Student: A tyrosine on an exposed strand stands out at this site, with a loop of aromatic residues close by. The target is a Cyanovirin-N domain-containing protein from Valsaceae: MTFLNSEMKVIYILGLLTSLLVGQAATTSDFSKTCDEIKVGDEGSSVQAKCTTKTPMGSPWVCTKLDLNKCLGSESGRLVAKDGGDFTKMCDTCGESGPLVLGCQCWTGAYFPDGSLIYNYTEFKLDDVVGNEDGYLKCFDNVAPKATGCD

The starting design is a helical minibinder of 94 residues: MSEEALREVIEFAERFAALIEEDMRELRSAKSDKEKKDILAFLFVDRNYFRHGLWILEAYLKGELPPEEVLEAIREVEENAEASFRFLRRRARQ

Folding the sequences together gives this model.
């Protein structure tokens, strides 16, 4: 019964399965409902979109680009919604895994016996953290600037 | 059971050792920066899962991990690895 190689092994492996299949409790963000031309860029660290506005005094949409480091962190090798989470400090080989889904290899915080870092593949649904505030992408209190890459 | 566990973890580790060798061969003949970057991503991932295999094997051989837990650990790592490879293949096609 006490063959836990370390408490990390059992918890870690079980956590791998849950981080692949289950998103965290959603914040009410759902930017995909009011934004088009959604593009994950910069090696998975940004998302750009054309988002509709409430104030159509010129263009009814804004090209906007959000730094996902302001929106996501990594906890035990799982991507999570976290204000200012700086996920790229712990995650590697990031990019779009599917429609609106970010995939990364994220450091678990643990080490193999040889001292090398243990990584876990993890995914995050961007709609669970990214929203549209009057044409600008937003997560938590972070509002993205206007961008030019939508052309 | 114990014979199955040992065989399974050795086969798991051997599979990733072979993938690492393939990655290295492909890297030698790679011609573009994109091609090299994609191969290095596969290499990074293959090394991570190879180390998982070695860790499980060592824990089993030291008597720290019973056979049924070895088989469960391999299954779980394999599921994560398969998801990672689907992602990497999609990423490389972009």
């Amino acid at each position: 019964m006490t063959f836990l190689n370390s408490e990390m092994k059992v918890i870690y492996i079980l956590g791998l399965l849950t981080s692949l299949l289950v998103g965290q409790a959603a914040t009410t963000s759902d930017f995909s409902k009011t934004c088009d031309e959604i593009k994950v860029g910069d090696e998975g660290s940004s998302v750009q979109a054309k988002c509709t506005t409430k104030t159509p005094m010129g263009s009814p949409w804004v090209c906007t680009k959000l730094d996902l480091n302001k929106c996501l962190g990594s906890e035990s090798g799982r991507l999570v919604a976290k204000d200012g989470g700086d996920f790229t400090k712990m995650c590697d080989t990031c990019g779009e895994s599917g429609p609106l889904v970010l995939g990364c290899q994220c450091w678990t915080g643990a080490y193999f016996p040889d001292g090398s870092l243990i990584y876990n593949y993890t995914e995050f649904k961007l709609d669970d953290v990214v929203g549209n505030e009057d044409g600008y992408l937003k997560c938590f209190d972070n509002v993205a600037p206007k961008a030019t890459g939508c052309d | 059971m114990s014979e199955e566990a040992l065989r399974e973890v050795i086969e798991f580790a051997e599979r990733f050792a072979a993938l690492i060798e393939e990655d290295m061969r492909e890297l030698r003949s790679a011609k573009s920066d994109k091609e090299k970057k994609d191969i290095l991503a596969f290499l990074f991932v293959d090394r991570n899962y190879f180390r998982h295999g070695l860790w499980i094997l060592e824990a089993y051989l030291k008597g720290e991990l019973p056979p049924e837990e070895v088989l469960e650990a391999i299954r779980e790592v394999e599921e994560n690895a398969e998801a990672s490879f689907r992602f990497l293949r999609r990423r490389a096609r972009q």

Tutor: That tyrosine is the target's Y121, facing the binder's helices 2 and 3. Every structure and outcome here is computed, with no experimental check. Mutated positions belong to the binder, and the residues they touch belong to the target.

Student: Suppose we change Y to V at position 49, P to V at 66, E to A at 76 and R to Y at 91. Y49 grazes Q105 and Y121, P66 is free, E76 lies against I13, L14 and L17, and R91 pairs with E43. Would binding be poorer?

Tutor: Yes, it is predicted to be poorer. A76 reaches only L17, Y91 skims C94, and neither valine makes steady contact. The lost salt bridge and reduced packing may both matter.

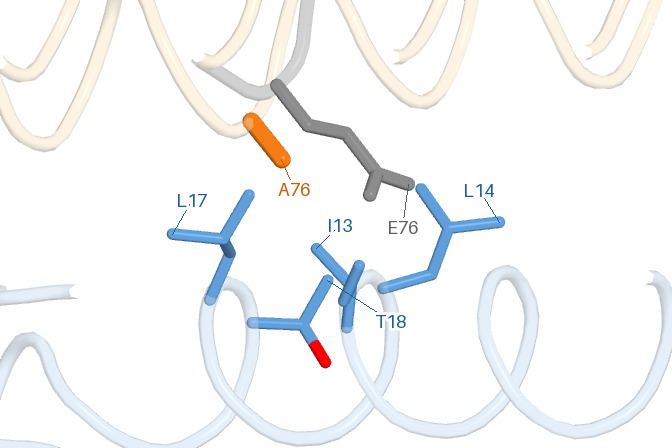
E to A at position 76 near target I13, L14 and L17, with the old side chain gray, the new one orange and target residues blue. Only one of the repeated predictions is pictured each time, with dashes for its possible hydrogen bonds; the text goes by what most predictions agree on, which may be fewer bonds.

Student: Take E to M at position 64, E to Q at 76, A to M at 83 and F to R at 87. E64 brushes N5, A83 touches L20 and Y121, and F87 covers T93 through S97, G103 and Y121. Does this compromise binding?

Tutor: Yes, severely, in the prediction. R87 hydrogen-bonds to the T93 backbone but covers less, M83 keeps only Y121, and Q76 barely meets L17. Glycines leave the strands' backbone exposed, which probably suits a flat ring better than a flexible, charged chain.

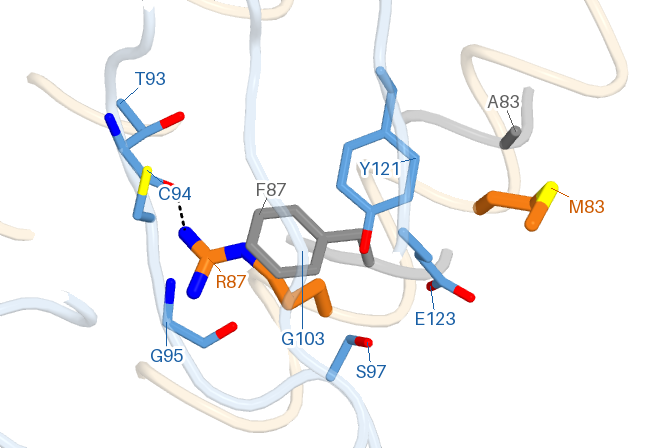
F to R at position 87 and A to M at 83, near target T93, G95, G103 and Y121.

Student: Would R to M at position 51, A to L at 73, A to S at 83 and R to M at 91 likely compromise the hold? R51 rests on F112, pairs with D114 and hydrogen-bonds to S116, while A73 grazes I13.

Tutor: Yes, the modelled hold weakens. M51 keeps only F112, and M91 cannot pair with E43. Binder R47 picks up D114, but that apparently does not make up for the losses.

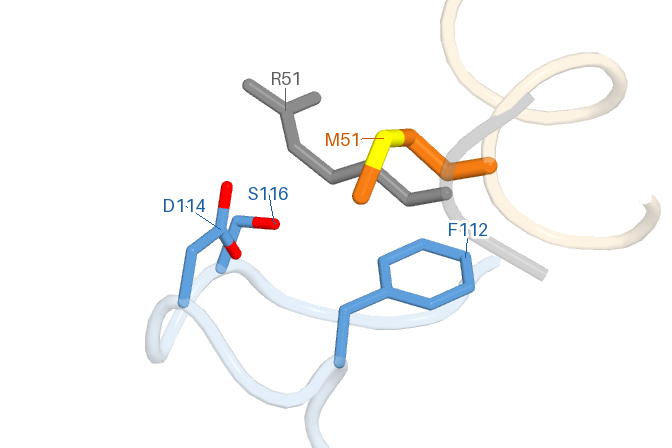
R to M at position 51, beside target F112, D114 and S116.

Student: How would you describe the impact of F to L at position 44, Y to L at 49 and R to N at 90? F44 covers D92, Q105 and Y119, and R90 hydrogen-bonds to the S97 backbone.

Tutor: Strongly negative, by prediction. L44 retains only Y119, L49 has no stable partner, and N90 just skims S97. These smaller side chains probably lack the reach.

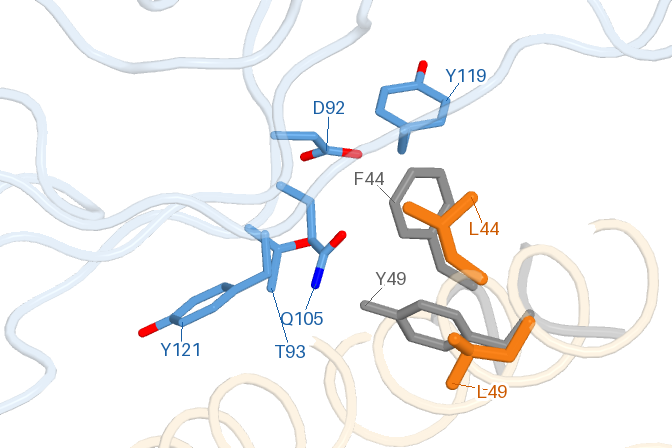
F to L at position 44 and Y to L at 49, near target D92, Q105, Y119 and Y121.

Student: Could W to Y at position 55, E to Q at 69, A to Q at 73 and N to D at 80 tighten the hold? W55 touches K9, F112, P113 and I118, E69 is free, and N80 hydrogen-bonds to N120 and the Y121 backbone.

Tutor: No, a much looser hold is expected. Y55 keeps F112 and P113, Q73 meets I13, and D80 loses both hydrogen bonds. Aspartate lacks asparagine's donor group, a plausible cause, though nothing isolates it.

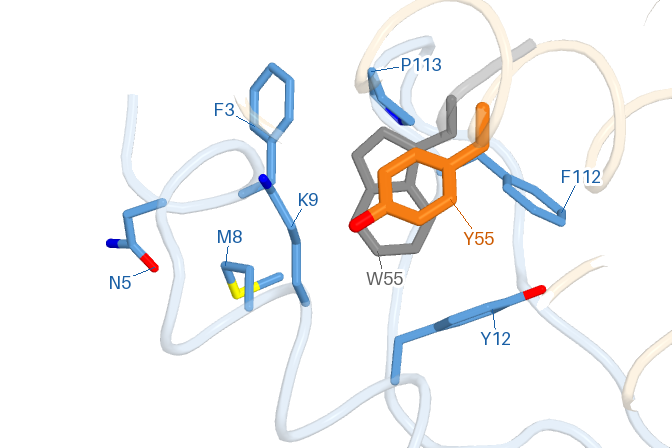
W to Y at position 55, near target K9, F112 and P113.

Student: Suppose K to R at position 37, A to S at 41, L to V at 65 and E to H at 76 are present. K37 pairs with E43, A41 brushes T93, and loop residue L65 touches K9. Is the binder poorer?

Tutor: Yes, according to the model. R37 loses the salt bridge despite keeping its charge, V65 moves to V10, and H76 only grazes T18. Charge alone evidently does not guarantee a pairing.

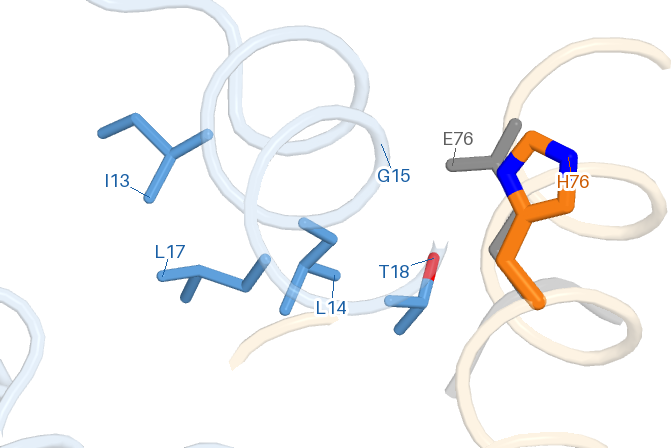
E to H at position 76, near target I13, L14, L17 and T18.

Student: Do V to E at position 45, L to A at 65, E to I at 69 and L to V at 88 compromise binding? V45 sits against Q105, and L88 skims T93.

Tutor: Yes, the computed loss is large. I69 gains L14 and L17, but A65 and V88 touch nothing steadily, and binder K37 leaves E43. E45 still meets Q105, perhaps placing a charge where it is costly to bury.

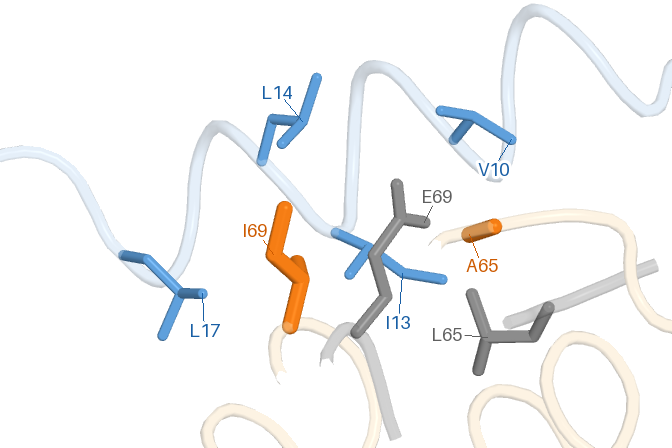
E to I at position 69 and L to A at 65, near target V10, I13, L14 and L17, with the old binder overlaid on the new pose.

Student: Would Y to N at position 49, E to Q at 72 and S to A at 84 likely compromise the hold? Y49 and E72 make only glancing contacts, while S84 hydrogen-bonds to Q105 and touches Y121.

Tutor: Unlikely; the predicted hold tightens, and this candidate becomes the parent sequence. A84 stays against Y121, Q72 settles on L14, binder N48 gains F112, and N49 has no steady partner. Alanine may suit both the helix and the neighboring ring, but the credit cannot be divided.

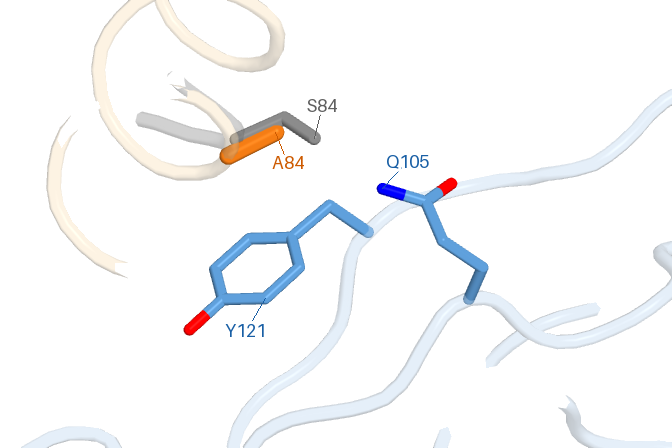
S to A at position 84, beside target Q105 and Y121.

Student: What is the impact of I to Q at position 56, N to T at 80 and F to H at 87? I56 makes no steady contact, while N80 and F87 both lean on Y121.

Tutor: Very negative, most likely. The model cannot place this candidate reliably, so there are no new contacts to interpret. Disturbing two partners of Y121 together may be too much.

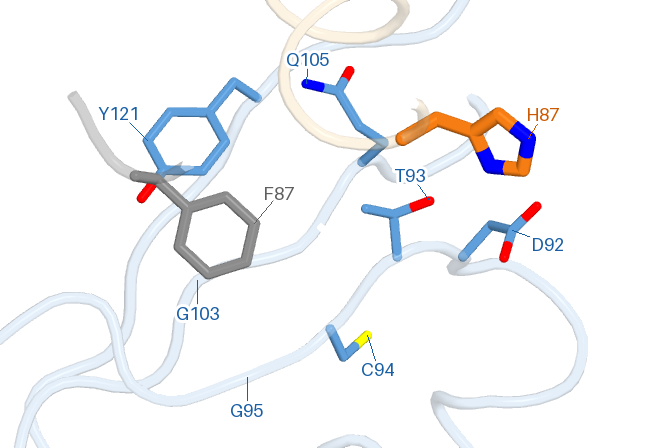
F to H at position 87, overlaid on the earlier pose near target T93, G95, G103 and Y121.

Student: Could A to M at position 73, A to I at 83, F to M at 87 and R to K at 91 give a tighter hold? Here A73 grazes L14, A83 touches Y121, F87 spans its usual patch, and R91 rests on T93.

Tutor: No, the predicted hold is far looser. K91 pairs with E43, M73 finds Y12, and I83 keeps Y121, but M87 covers only G95, S97 and Y121. Being hydrophobic may not be enough without the ring's breadth.

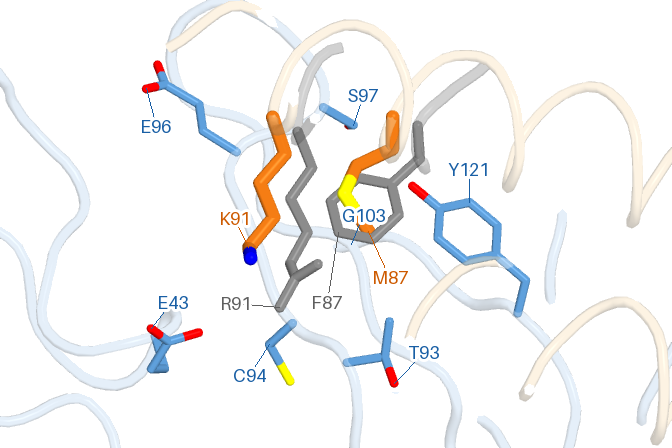
F to M at position 87 and R to K at 91, near target E43, S97, G103 and Y121.

Student: Suppose we use L to F at position 65, E to L at 76, A to S at 83 and R to K at 90. L65 now touches V10, E76 touches L14, and R90 touches S97. Would binding be poorer?

Tutor: Yes, much poorer in the prediction. F65 and L76 spread over the target's N-terminal stretch, yet K90 only skims S97, binder N80 loses N120, and binder F87 loses G103. Peripheral packing seemingly cannot offset a loosened center.

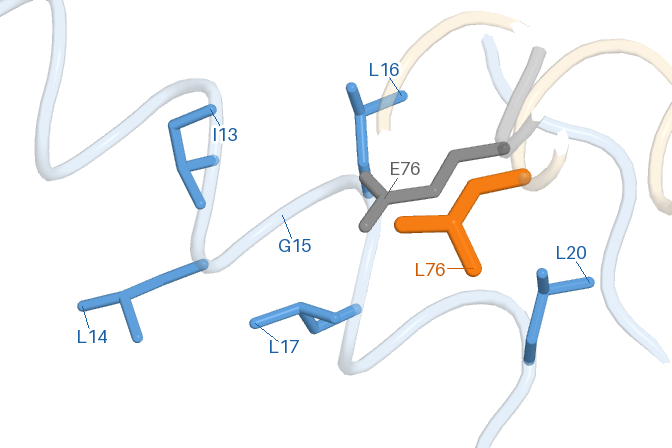
E to L at position 76, near target L14, L16, L17 and L20.

Student: Do W to I at position 55, E to A at 76 and F to Y at 87 compromise binding? W55 now touches I13 as well as K9, F112, P113 and I118.

Tutor: Yes, the modelled drop is steep, and the pose shifts. I55 keeps only I13 and F112, and A76 barely makes contact. Y87 hydrogen-bonds to the backbone of T93, C94 and G95 but leaves G103, so accommodating its hydroxyl may displace the helix.

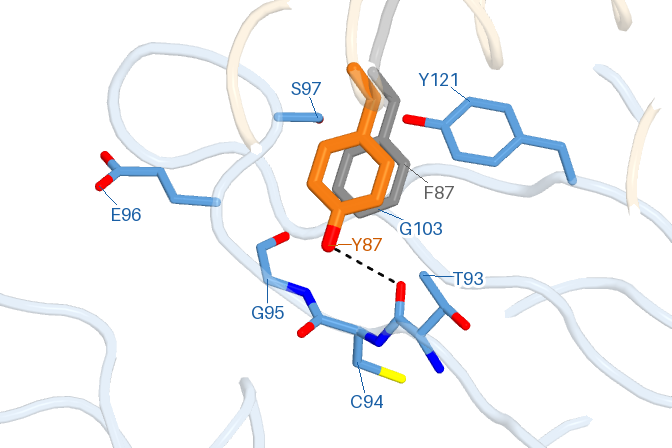
F to Y at position 87, near target T93, C94, G95 and G103.

Student: Would R to F at position 51, N to A at 80 and R to P at 90 likely compromise the hold? These residues engage the D114 loop, the Y121 strand and S97, respectively.

Tutor: Yes, a drastic loss is predicted, and no trustworthy pose emerges. The new side chains cannot make the old polar bonds, and proline may also distort helix 3.

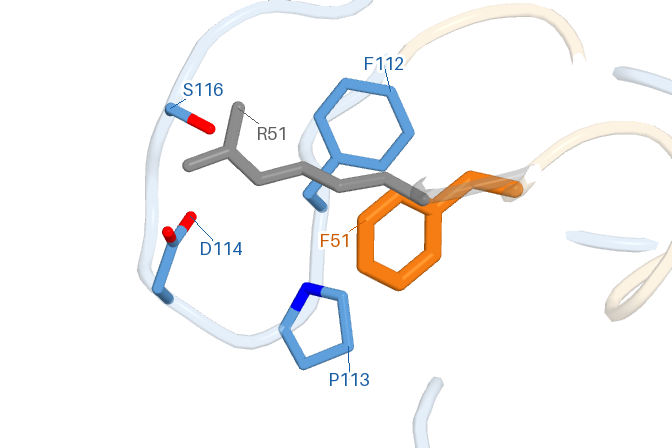
R to F at position 51, near target F112, D114 and S116.

Student: How about the impact of A to N at position 41, H to S at 52 and A to F at 59? A41 brushes T93, H52 lies against F112, and A59 is free.

Tutor: Sharply negative, by computation. N41 meets T93 and F59 finds M8 and I11, but S52 scarcely reaches F112. The pose moves and binder V45, N48 and R51 each lose a contact, suggesting that helix 2 sits less well.

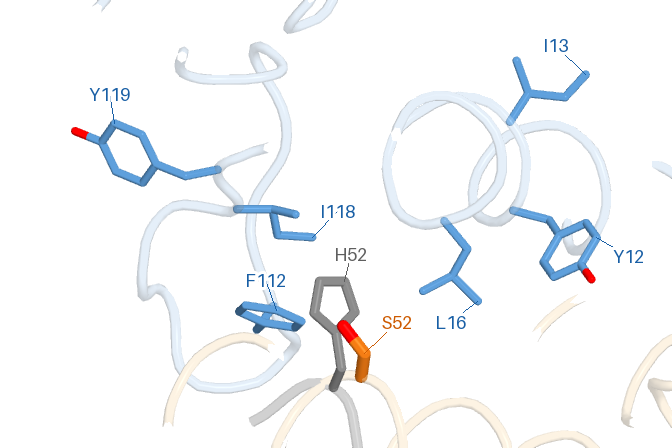
H to S at position 52, near target F112, I118 and Y119.

Student: Could N to Y at position 49, H to Q at 52, W to Y at 55 and E to Q at 58 tighten the hold? N49 is free, H52 and W55 share F112, and E58 grazes P113.

Tutor: Yes, a tighter hold is predicted, making this the parent sequence. In a shifted pose, Y49 hydrogen-bonds to Q105 and the Y121 backbone. Q52 touches F112 and I118 and bonds to N120 and the Y119 backbone, while binder N80 gives up N120. Y55 contacts M1, L4, F112, P113 and I118. The new bonds along the strand probably help. Y55 also appears in an earlier, weaker candidate, so its value may depend on the accompanying mutations.

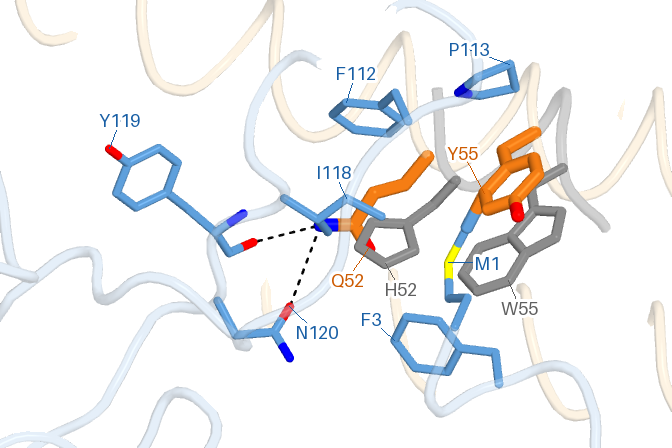
W to Y at position 55 and H to Q at 52, near target F112, I118, Y119 and N120.

Student: Suppose R to S at position 51, Q to N at 58, A to R at 59 and R to M at 90 are present. R51 bonds to D114 and S116, and R90 to the S97 backbone, while Q58 grazes P113 and A59 is free. Is the binder poorer?

Tutor: Yes, far poorer as modelled, with another change of pose. S51 keeps only F112, M90 skims S97, and N58 and R59 find no steady partner. Losing both arginines' polar bonds is the likeliest explanation.

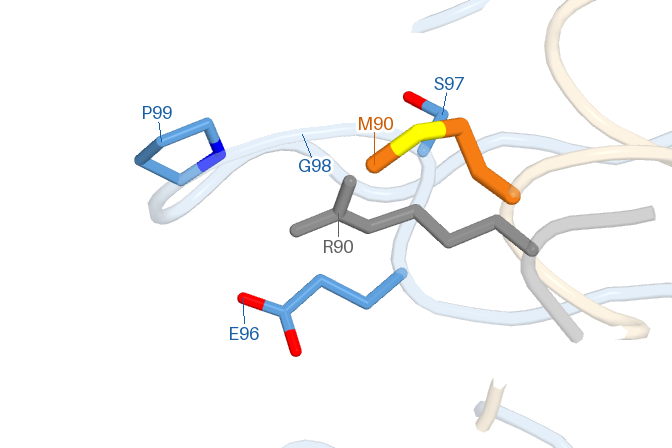
R to M at position 90, near target E96, S97 and G98.

Student: Do K to L at position 37, A to I at 41, F to H at 87 and R to M at 91 compromise binding? K37 and R91 both pair with E43, A41 brushes T93, and F87 covers the glycine-rich patch.

Tutor: Yes, heavily, the model suggests. H87 hydrogen-bonds to T93, S97 and G103, but both salt bridges vanish, the pose shifts, and binder F44 leaves D92 and Q105. The added bonds apparently cannot repay those losses.

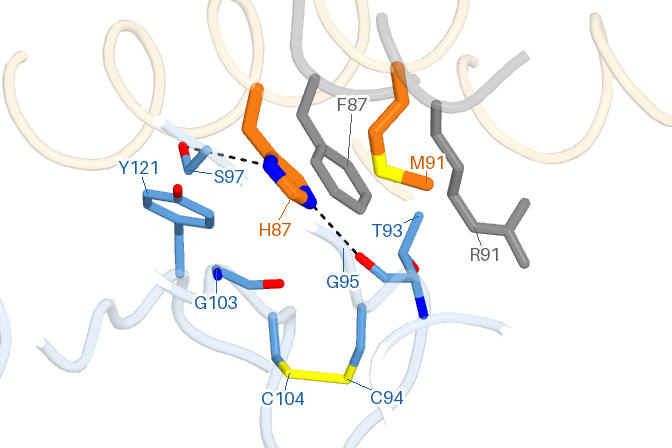
F to H at position 87 and R to M at 91, near target T93, C94, S97 and G103.

Student: Which design comes out best overall?

Tutor: The current parent sequence, with a confidently modelled interface and better predicted binding than the start. It carries Q52, Y55, Q58, Q72 and A84, with position 49 back to tyrosine: MSEEALREVIEFAERFAALIEEDMRELRSAKSDKEKKDILAFLFVDRNYFRQGLYILQAYLKGELPPEEVLQAIREVEENAEAAFRFLRRRARQ

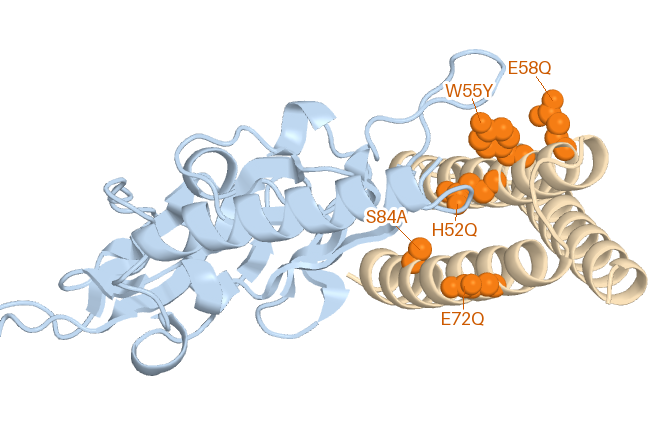
The final complex, with the target pale blue, the binder pale orange and side chains that differ from the start as orange spheres.

Student: So what does this target want from a binder?

Tutor: The predictions favor phenylalanine at binder position 87, lying across G95, G103 and Y121, with small alanines at 83 and 84 beside Y121. They favor N48, Y49, Q52 and N80 for hydrogen bonds along the target's Y119 to Y121 strand, and aromatic rings at 44 against Y119 and at 55 against F112 and P113. Around the rim, they favor long basic side chains: R51 for D114 and S116, R90 for the S97 backbone, and K37 and R91 for E43.

They argue against replacing F87, even to gain hydrogen bonds, against removing the amide at 80 or the rim's positive charges, and against trading central contacts for packing on the target's N-terminal stretch. Because every candidate combines mutations, these preferences are inferred from recurring patterns.